A good binder for this target has to solve two chemical problems at once. The surface it must cover is built mostly from helices and offers greasy side chains, phenylalanine and leucine among them, which reward close, water-excluding contact. Around and between them sit acids, bases, a histidine and a loop with two neighboring prolines. A binder that is only oily wastes the charges, while one that is only charged leaves the greasy patch uncovered.

The target is a CdiI immunity protein domain-containing protein from Pseudomonadota; CdiI proteins protect bacteria from the toxins of contact-dependent growth inhibition. The binder is a minibinder of 82 residues. Every structure and every change in binding described here is computed, not measured.

Target sequence: MMVPNTPLVFKRMCQNFGPDLGEFVSSWEDLSLLALHNLEISEARSLAPFIEDLLSGRYSDEDLKEFWWTMPVTTVFDSGNEVRRLLQQIREALTQPPYAEKR

Starting binder sequence: PSRIARLIFSVIEDLEEAARAEDLESSEAAETIIEVLIRILEKRLGNPGLPPREREEDEVLYRLAIRVLETAERQLARLRAQ

Here is the predicted structure of the unmutated complex.
Amino acid sequence: MMVPNTPLVFKRMCQNFGPDLGEFVSSWEDLSLLALHNLEISEARSLAPFIEDLLSGRYSDEDLKEFWWTMPVTTVFDSGNEVRRLLQQIREALTQPPYAEKR
Amino acid sequence: PSRIARLIFSVIEDLEEAARAEDLESSEAAETIIEVLIRILEKRLGNPGLPPREREEDEVLYRLAIRVLETAERQLARLRAQ
Repeated sequence: MMVPNTPLVFKRMCQNFGPDLGEFVSSWEDLSLLALHNLEISEARSLAPFIEDLLSGRYSDEDLKEFWWTMPVTTVFDSGNEVRRLLQQIREALTQPPYAEKR
Repeated sequence: PSRIARLIFSVIEDLEEAARAEDLESSEAAETIIEVLIRILEKRLGNPGLPPREREEDEVLYRLAIRVLETAERQLARLRAQ
């Protein structure tokens, strides 16, 4: 699979996905917020263009699954649909307070 | 400390730093995270299958998280009044 150069911030976000995170998190929304917890707000906002590219329709579920396997994660998804769902939730979180710019 | 405990401690540090910096956005981000942790603890404590030892720890963490939320709300109120 060919994916653009992955930002270091994205890889740092991925390091939040340890083996027990999915066990104590009850929703994709909460998981996405915890993924961002250690990033400065400007760093989190900087992820948006890369995440939009991953969600652009250019990548199949299998592509996203293979991409996720190259990241520094210990949480493994059984399907690329789960990776896509996570990315969609992170994108949504980035459009909401506190990550969205205030008007 | 448990994963949840470490996350609560991280929020406390983030709130303290945001307070010193008078940083409203960072204060709001910290409040967002503590609210997630409270929801996680509420769901765990509402599960009748939660082992008794984990329940005891989670109850302590829940009370702590509530106090952190109260601190965050006071900090946000102060910063928004400026």

The starting design is the first reference. The model can't place it on the target with any confidence, so its contacts are unknown. Each round below changes the current reference.

The first round combines Glu25Ser and Ile33Trp, both on the binder's helix 2. Predicted affinity decreases relative to the reference, which stays as it is. Neither the old side chains nor the new ones have a reliable placement, so contacts can't explain the result. In general terms, serine gives up glutamate's charge, and tryptophan is much bulkier than isoleucine.

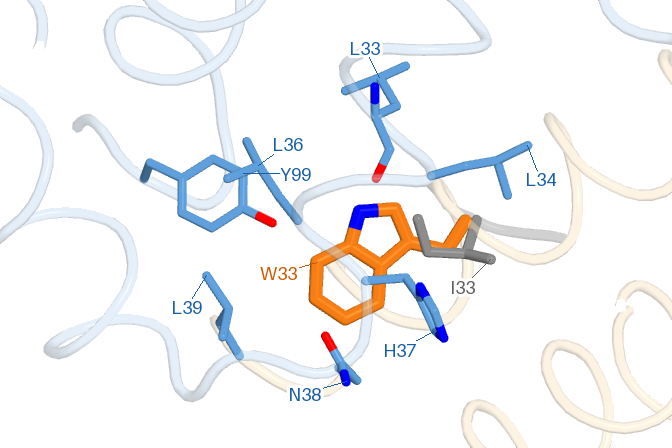
Close-up of Ile33Trp, with the old side chain in gray, the new one in orange and target residues including Leu33, Leu34, His37 and Tyr99 in blue. Throughout, dashed lines are the polar contacts of just the one model drawn; a bond that most other predictions lack is treated as absent in the text.

Next come Glu25Asp and Val36His, again on helix 2. The variant's grip on the target is predicted to loosen, and the reference is kept. Aspartate preserves the negative charge on a shorter side chain, while histidine swaps a small greasy group for a polar ring. With no dependable pose before or after, the cause stays open.

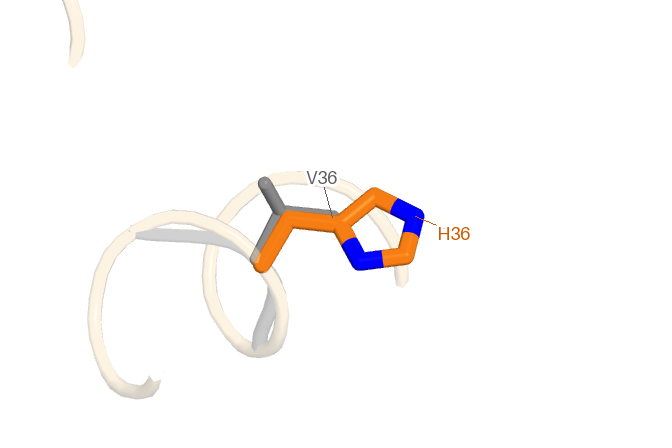
Close-up of Val36His, with the old binder laid onto the new pose and no target residue close enough to be drawn.

The third round pairs Leu7Phe on helix 1 with Lys43Ile on helix 2. Predicted binding deteriorates, so neither mutation is kept. One change enlarges a greasy side chain and the other trades a positive charge for a greasy one, but the model again gives no trustworthy contacts with which to judge them.

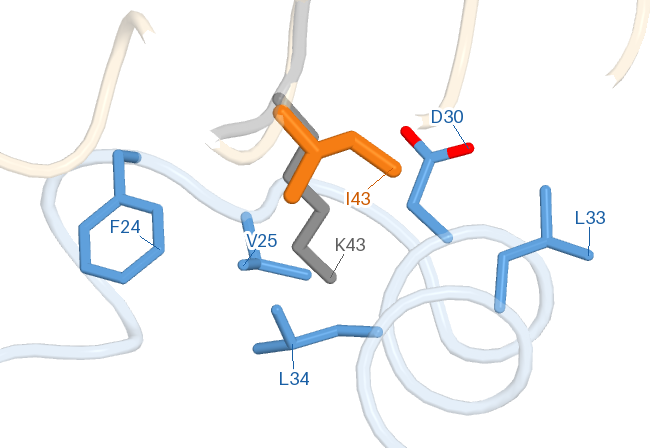
Close-up of Lys43Ile, with the old binder laid onto the new pose and target residues Phe24, Val25, Asp30, Leu33 and Leu34.

Leu7Ala and Ser26Tyr follow, on helices 1 and 2. Introducing them is predicted to lower the binder's affinity for the target, and the reference stands. Alanine removes most of leucine's greasy surface, and tyrosine puts a large ring where serine was. Which of the two matters can't be read from poses this uncertain.

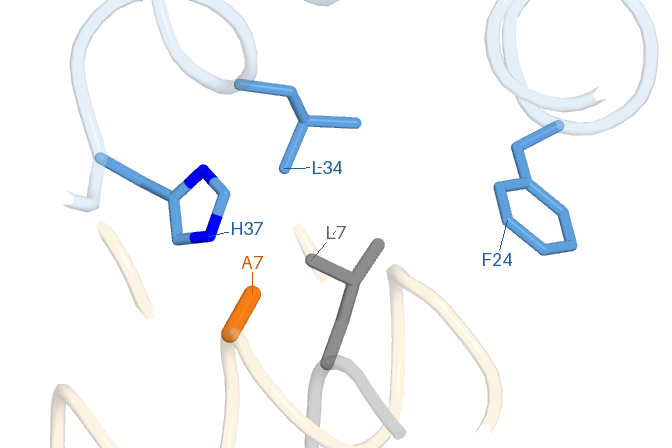
Close-up of Leu7Ala, with target residues Phe24, Leu34 and His37.

Now Ile40Val and Lys43Glu, both on helix 2. The association is predicted to be favored over the reference, and both mutations are carried forward. This time contacts appear: the binder's Val40 rests against the target's Phe24, and its Glu43 hydrogen-bonds to the target's Ser26. A greasy residue facing an aromatic ring and a charged one facing a hydroxyl are both sensible pairings, though their shares of the gain can't be separated.

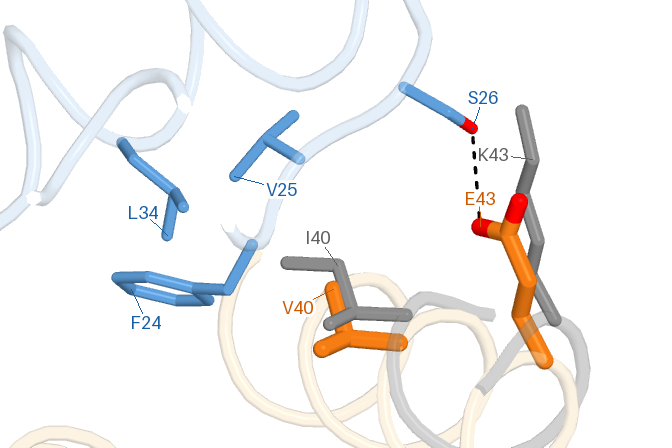
Close-up of Ile40Val and Lys43Glu, with target residues Phe24, Val25, Ser26 and Leu34.

With the new reference in place, the next round tries Ile4Thr on helix 1 and Val36Ala on helix 2. The variant is probably the weaker binder, by a large predicted margin, and it is dropped. In the reference, Ile4 touches the target's Phe24, and Val36 covers Asp30, Leu33 and Leu34. The variant has no reliable contacts at either position. Both mutations shrink the greasy surface, which may be part of the problem.

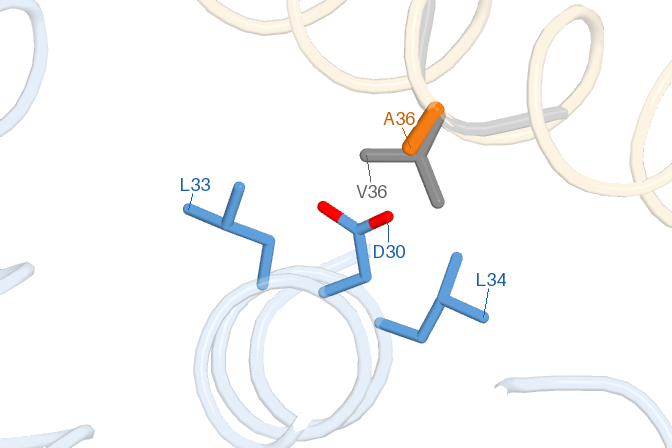
Close-up of Val36Ala, with the variant laid onto the earlier design's pose and target residues Asp30, Leu33 and Leu34.

Ile4Thr returns, this time with Glu35Lys on helix 2. Predicted affinity increases relative to the reference, and both mutations are carried forward. Thr4 still touches the target's Phe24, as Ile4 did, and the binder's Leu37 now reaches that ring too. Residue 35 has no lasting contact with the target as either glutamate or lysine, while Glu25 loses its contact with the target's Lys102. Threonine at position 4 is evidently tolerable in this company, but the source of the gain isn't clear.

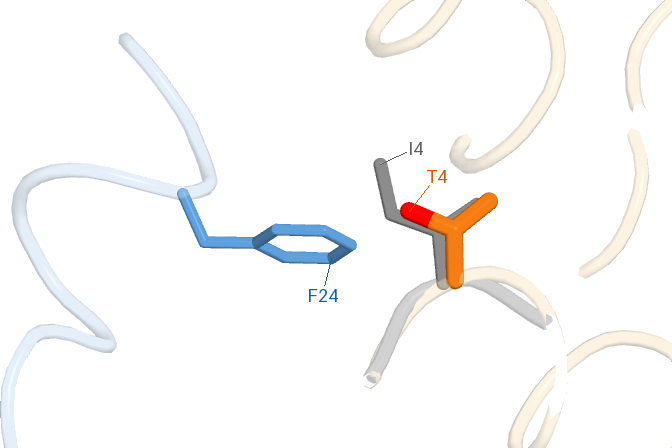
Close-up of Ile4Thr, with target residue Phe24.

Two more helix 2 positions come next, with Ala29Val and Arg39Tyr. The grip on the target is predicted to loosen, and by a lot, so the reference remains. There, Ala29 sits against the target's Pro98, and Arg39 forms a salt bridge with the target's Asp30. Neither contact is confidently seen in the variant. Tyrosine can't supply the positive charge that Asp30 was paired with, a likely cost, although the larger valine may also contribute.

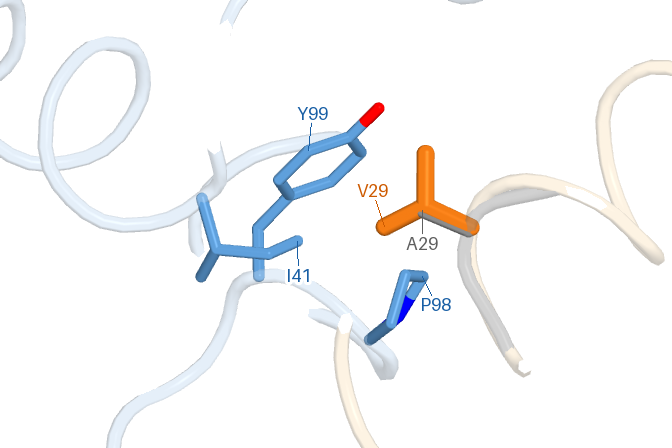
Close-up of Ala29Val, with the variant laid onto the earlier design's pose and target residues Ile41, Pro98 and Tyr99.

Thr32Val and Arg39Glu are tested together on helix 2. Binding is predicted to deteriorate badly, and neither is adopted. Thr32 had been touching the target's Leu33, while Arg39 held its salt bridge to Asp30. Glutamate would set a negative charge facing a negative charge, so repulsion is a reasonable suspect. The effect of valine at position 32 stays hidden behind it.

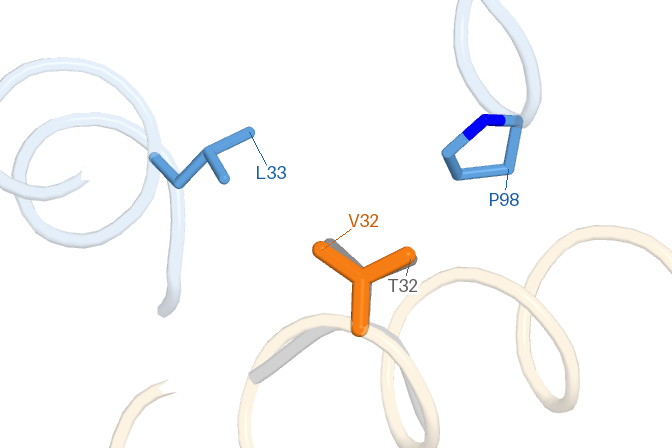
Close-up of Thr32Val, with the variant laid onto the earlier design's pose and target residues Leu33 and Pro98.

The next pair is Ile33Leu and Arg39Tyr, also on helix 2. Together they are predicted to lower affinity sharply, leaving the reference unchanged. Ile33 had lain against Leu33, Leu34 and His37 of the target, and Arg39 had been paired with Asp30. Losing the arginine's charge again looks costly. Leucine is as greasy as isoleucine but differently branched, and its own effect can't be isolated here.

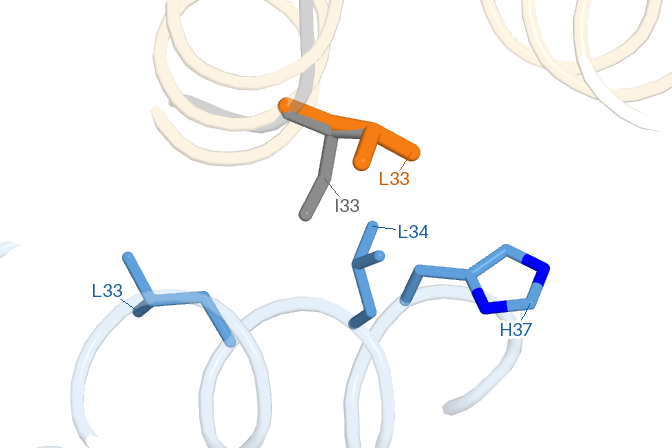
Close-up of Ile33Leu, with the variant laid onto the earlier design's pose and target residues Leu33, Leu34 and His37.

Thr4Ile, which restores the original residue on helix 1, is joined by Glu28His on helix 2. The association is predicted to be on par with the reference, which is retained. Ile4 touches the target's Phe24 just as Thr4 does. Glu28 had met Pro98 and formed a salt bridge with the target's Lys102; His28 gives up that bridge and lies against Pro97 and Pro98 instead. Contacts from Ile33 to Leu34 and from Leu37 to Phe24 also disappear. A histidine ring suits prolines, which may offset some of the loss.

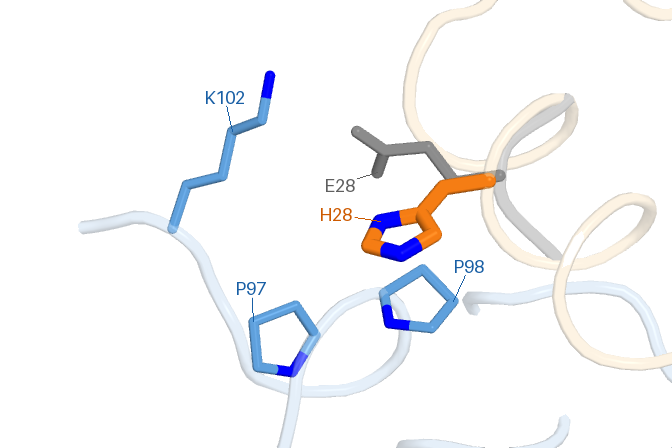
Close-up of Glu28His, with target residues Pro97, Pro98 and Lys102.

Arg3His on helix 1 now meets Glu25Arg on helix 2. The variant is probably much the weaker binder, and the reference holds. In the reference, Arg3 touches the target's Phe24, and Glu25 forms a salt bridge with the target's Arg45. Arginine at position 25 would face another positive charge, so repulsion is a plausible cause, but the change at position 3 may share the blame.

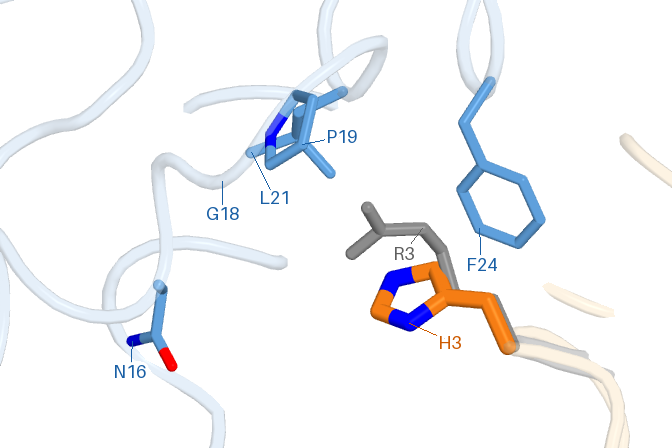
Close-up of Arg3His, with the variant laid onto the earlier design's pose and target residues including Asn16, Leu21 and Phe24.

Ala29Ser and Leu37Phe, both on helix 2, form the next round. Predicted affinity decreases greatly relative to the reference, so both are discarded. Ala29 had rested on the target's Pro98 and Leu37 on its Phe24. Serine brings a polar group to a greasy contact, and phenylalanine brings extra bulk; either could disturb the fit, and the pair doesn't reveal which does.

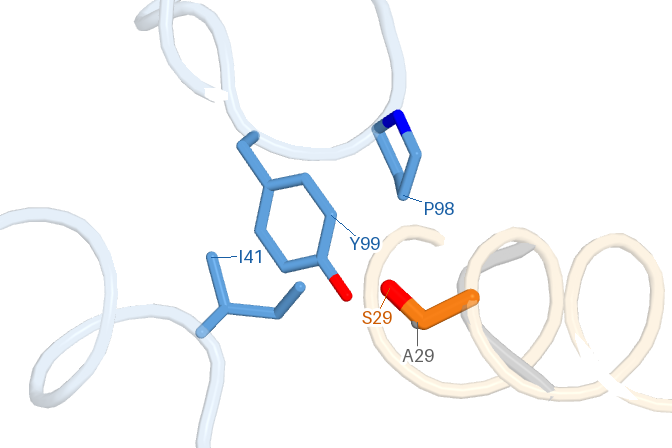
Close-up of Ala29Ser, with the variant laid onto the earlier design's pose and target residues Ile41, Pro98 and Tyr99.

Thr32Ile and Glu43Gln come next on helix 2. The grip on the target is predicted to tighten by a large margin, and both mutations join the reference. Thr32 had touched the target's Leu33, whereas Ile32 lies against Pro98. Glu43 had hydrogen-bonded to Ser26, and Gln43 makes no lasting contact. Isoleucine's larger greasy surface suits a proline and may well help, though glutamine's part is untested on its own.

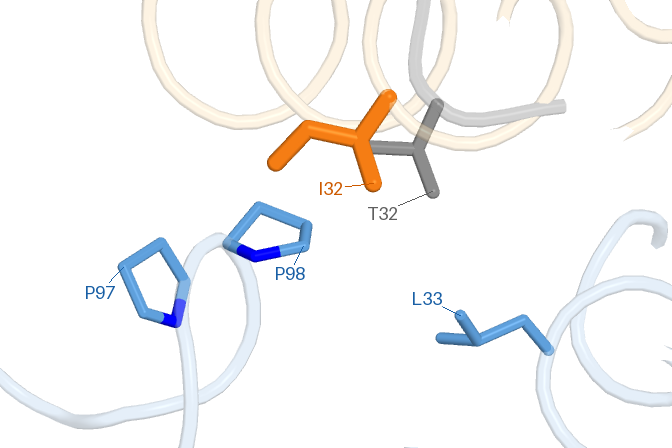
Close-up of Thr32Ile, with target residues Leu33, Pro97 and Pro98.

Leu37Phe reappears alongside Arg39Glu. Binding is predicted to deteriorate severely, and the reference is kept. Leu37 had been against the target's Phe24, and Arg39 had bridged to Asp30. As before, glutamate would turn that attraction into repulsion, which probably matters, while the bulkier ring at position 37 can't be cleared.

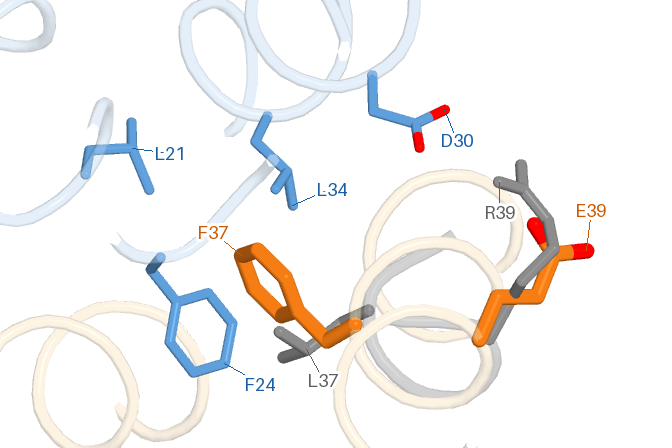
Close-up of Leu37Phe and Arg39Glu, with the variant laid onto the earlier design's pose and target residues Leu21, Phe24, Asp30 and Leu34.

Glu25Tyr and Glu28Arg are introduced together on helix 2. They are predicted to lower affinity for the target by a large amount, and neither is kept. Glu25 had its salt bridge with Arg45, while Glu28 had only slight contact with Pro98 and Lys102. The variant removes two negative charges from a region where the target is positively charged, and that is the likeliest trouble.

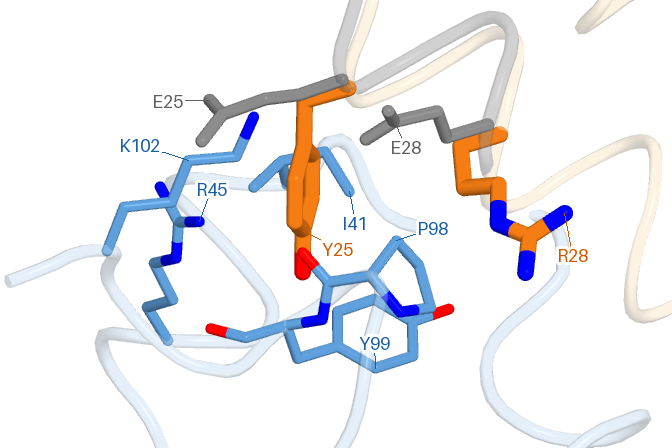
Close-up of Glu25Tyr and Glu28Arg, with the variant laid onto the earlier design's pose and target residues including Ile41, Arg45, Pro98 and Lys102.

Thr4Ile gets another test, now with Val40Ile. The association is predicted to be disfavored relative to the reference, which stays put. Thr4 had hydrogen-bonded to the target's Asp20 and touched Phe24; Ile4 only grazes Phe24. Ile40 keeps Phe24 but loses Val25, and Leu37 leaves Phe24. Isoleucine's side chain can't hydrogen-bond to Asp20, one possible reason for the drop.

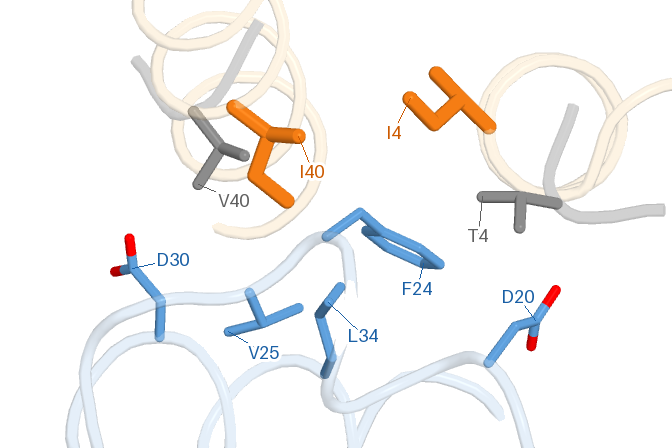
Close-up of Thr4Ile and Val40Ile, with target residues Asp20, Phe24, Val25, Asp30 and Leu34.

Val40Ile is tried again, with Val11Ile on helix 1 and Thr4 left in place. The variant is probably the stronger binder, and both mutations are carried forward. Ile11 stays against the target's His37, as Val11 did, and Ile40 touches both Phe24 and Val25. Leu37 moves from Phe24 to Leu34. Slightly larger greasy side chains may fill these contacts better, but the two contributions remain joined.

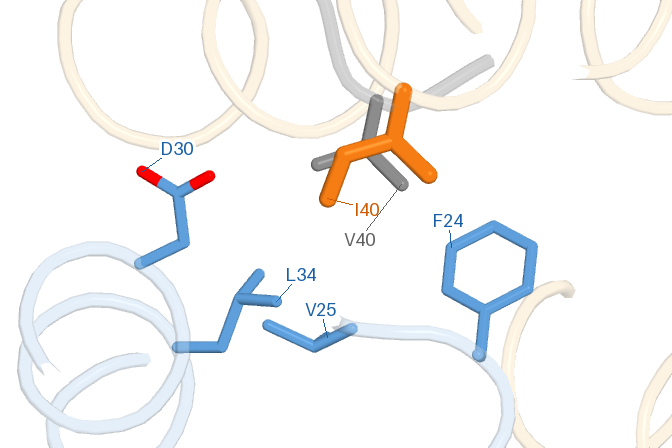
Close-up of Val40Ile, with target residues Phe24, Val25, Asp30 and Leu34.

That last variant is the best design overall, predicted to bind far more strongly than the starting one and placed on the target with confidence. It differs from the start by Ile4Thr, Val11Ile, Thr32Ile, Glu35Lys and Lys43Gln; position 40 has returned to isoleucine.

Final binder sequence: PSRTARLIFSIIEDLEEAARAEDLESSEAAEIIIKVLIRILEQRLGNPGLPPREREEDEVLYRLAIRVLETAERQLARLRAQ

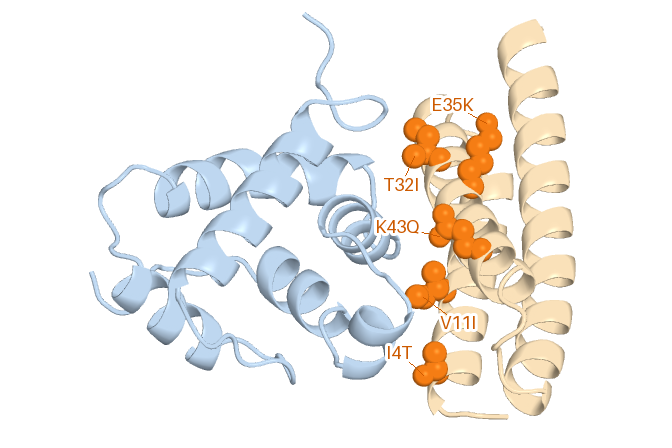
The whole final complex, with the target in pale blue, the binder in pale orange and the side chains that differ from the start as orange spheres.

What does this target want from a binder? The predictions favor a greasy core from two helices. Ile8, Ile40 and Leu41 gather around the target's Phe24, with Thr4 at the edge. Ile33, Val36 and Leu37 cover Leu34 and its surroundings, while Ile11 meets His37. Near Pro98, the model favors small Ala29 beside greasy Ile32. No replacement tried at positions 7, 29, 33, 36 or 37 wins a round, though each was tested with a partner.

Around that core, charges should be matched. Arg39 belongs opposite Asp30, Glu25 opposite Arg45, and Arg3 opposite Asp20. Every round that replaces Arg39 or Glu25 is predicted to weaken binding, again always in company. The things to avoid are therefore reversed or missing charges at these sites, and added bulk or polarity where the greasy fit is already close.

Some positions are more forgiving. Position 40 accepts valine or isoleucine, depending on its partners, and position 28 may tolerate histidine. Threonine at position 4 holds up in the best design, yet isoleucine there comes out level in one round and behind in another. Positions 35 and 43 need no lasting contact in the final model, so their value remains the least explained.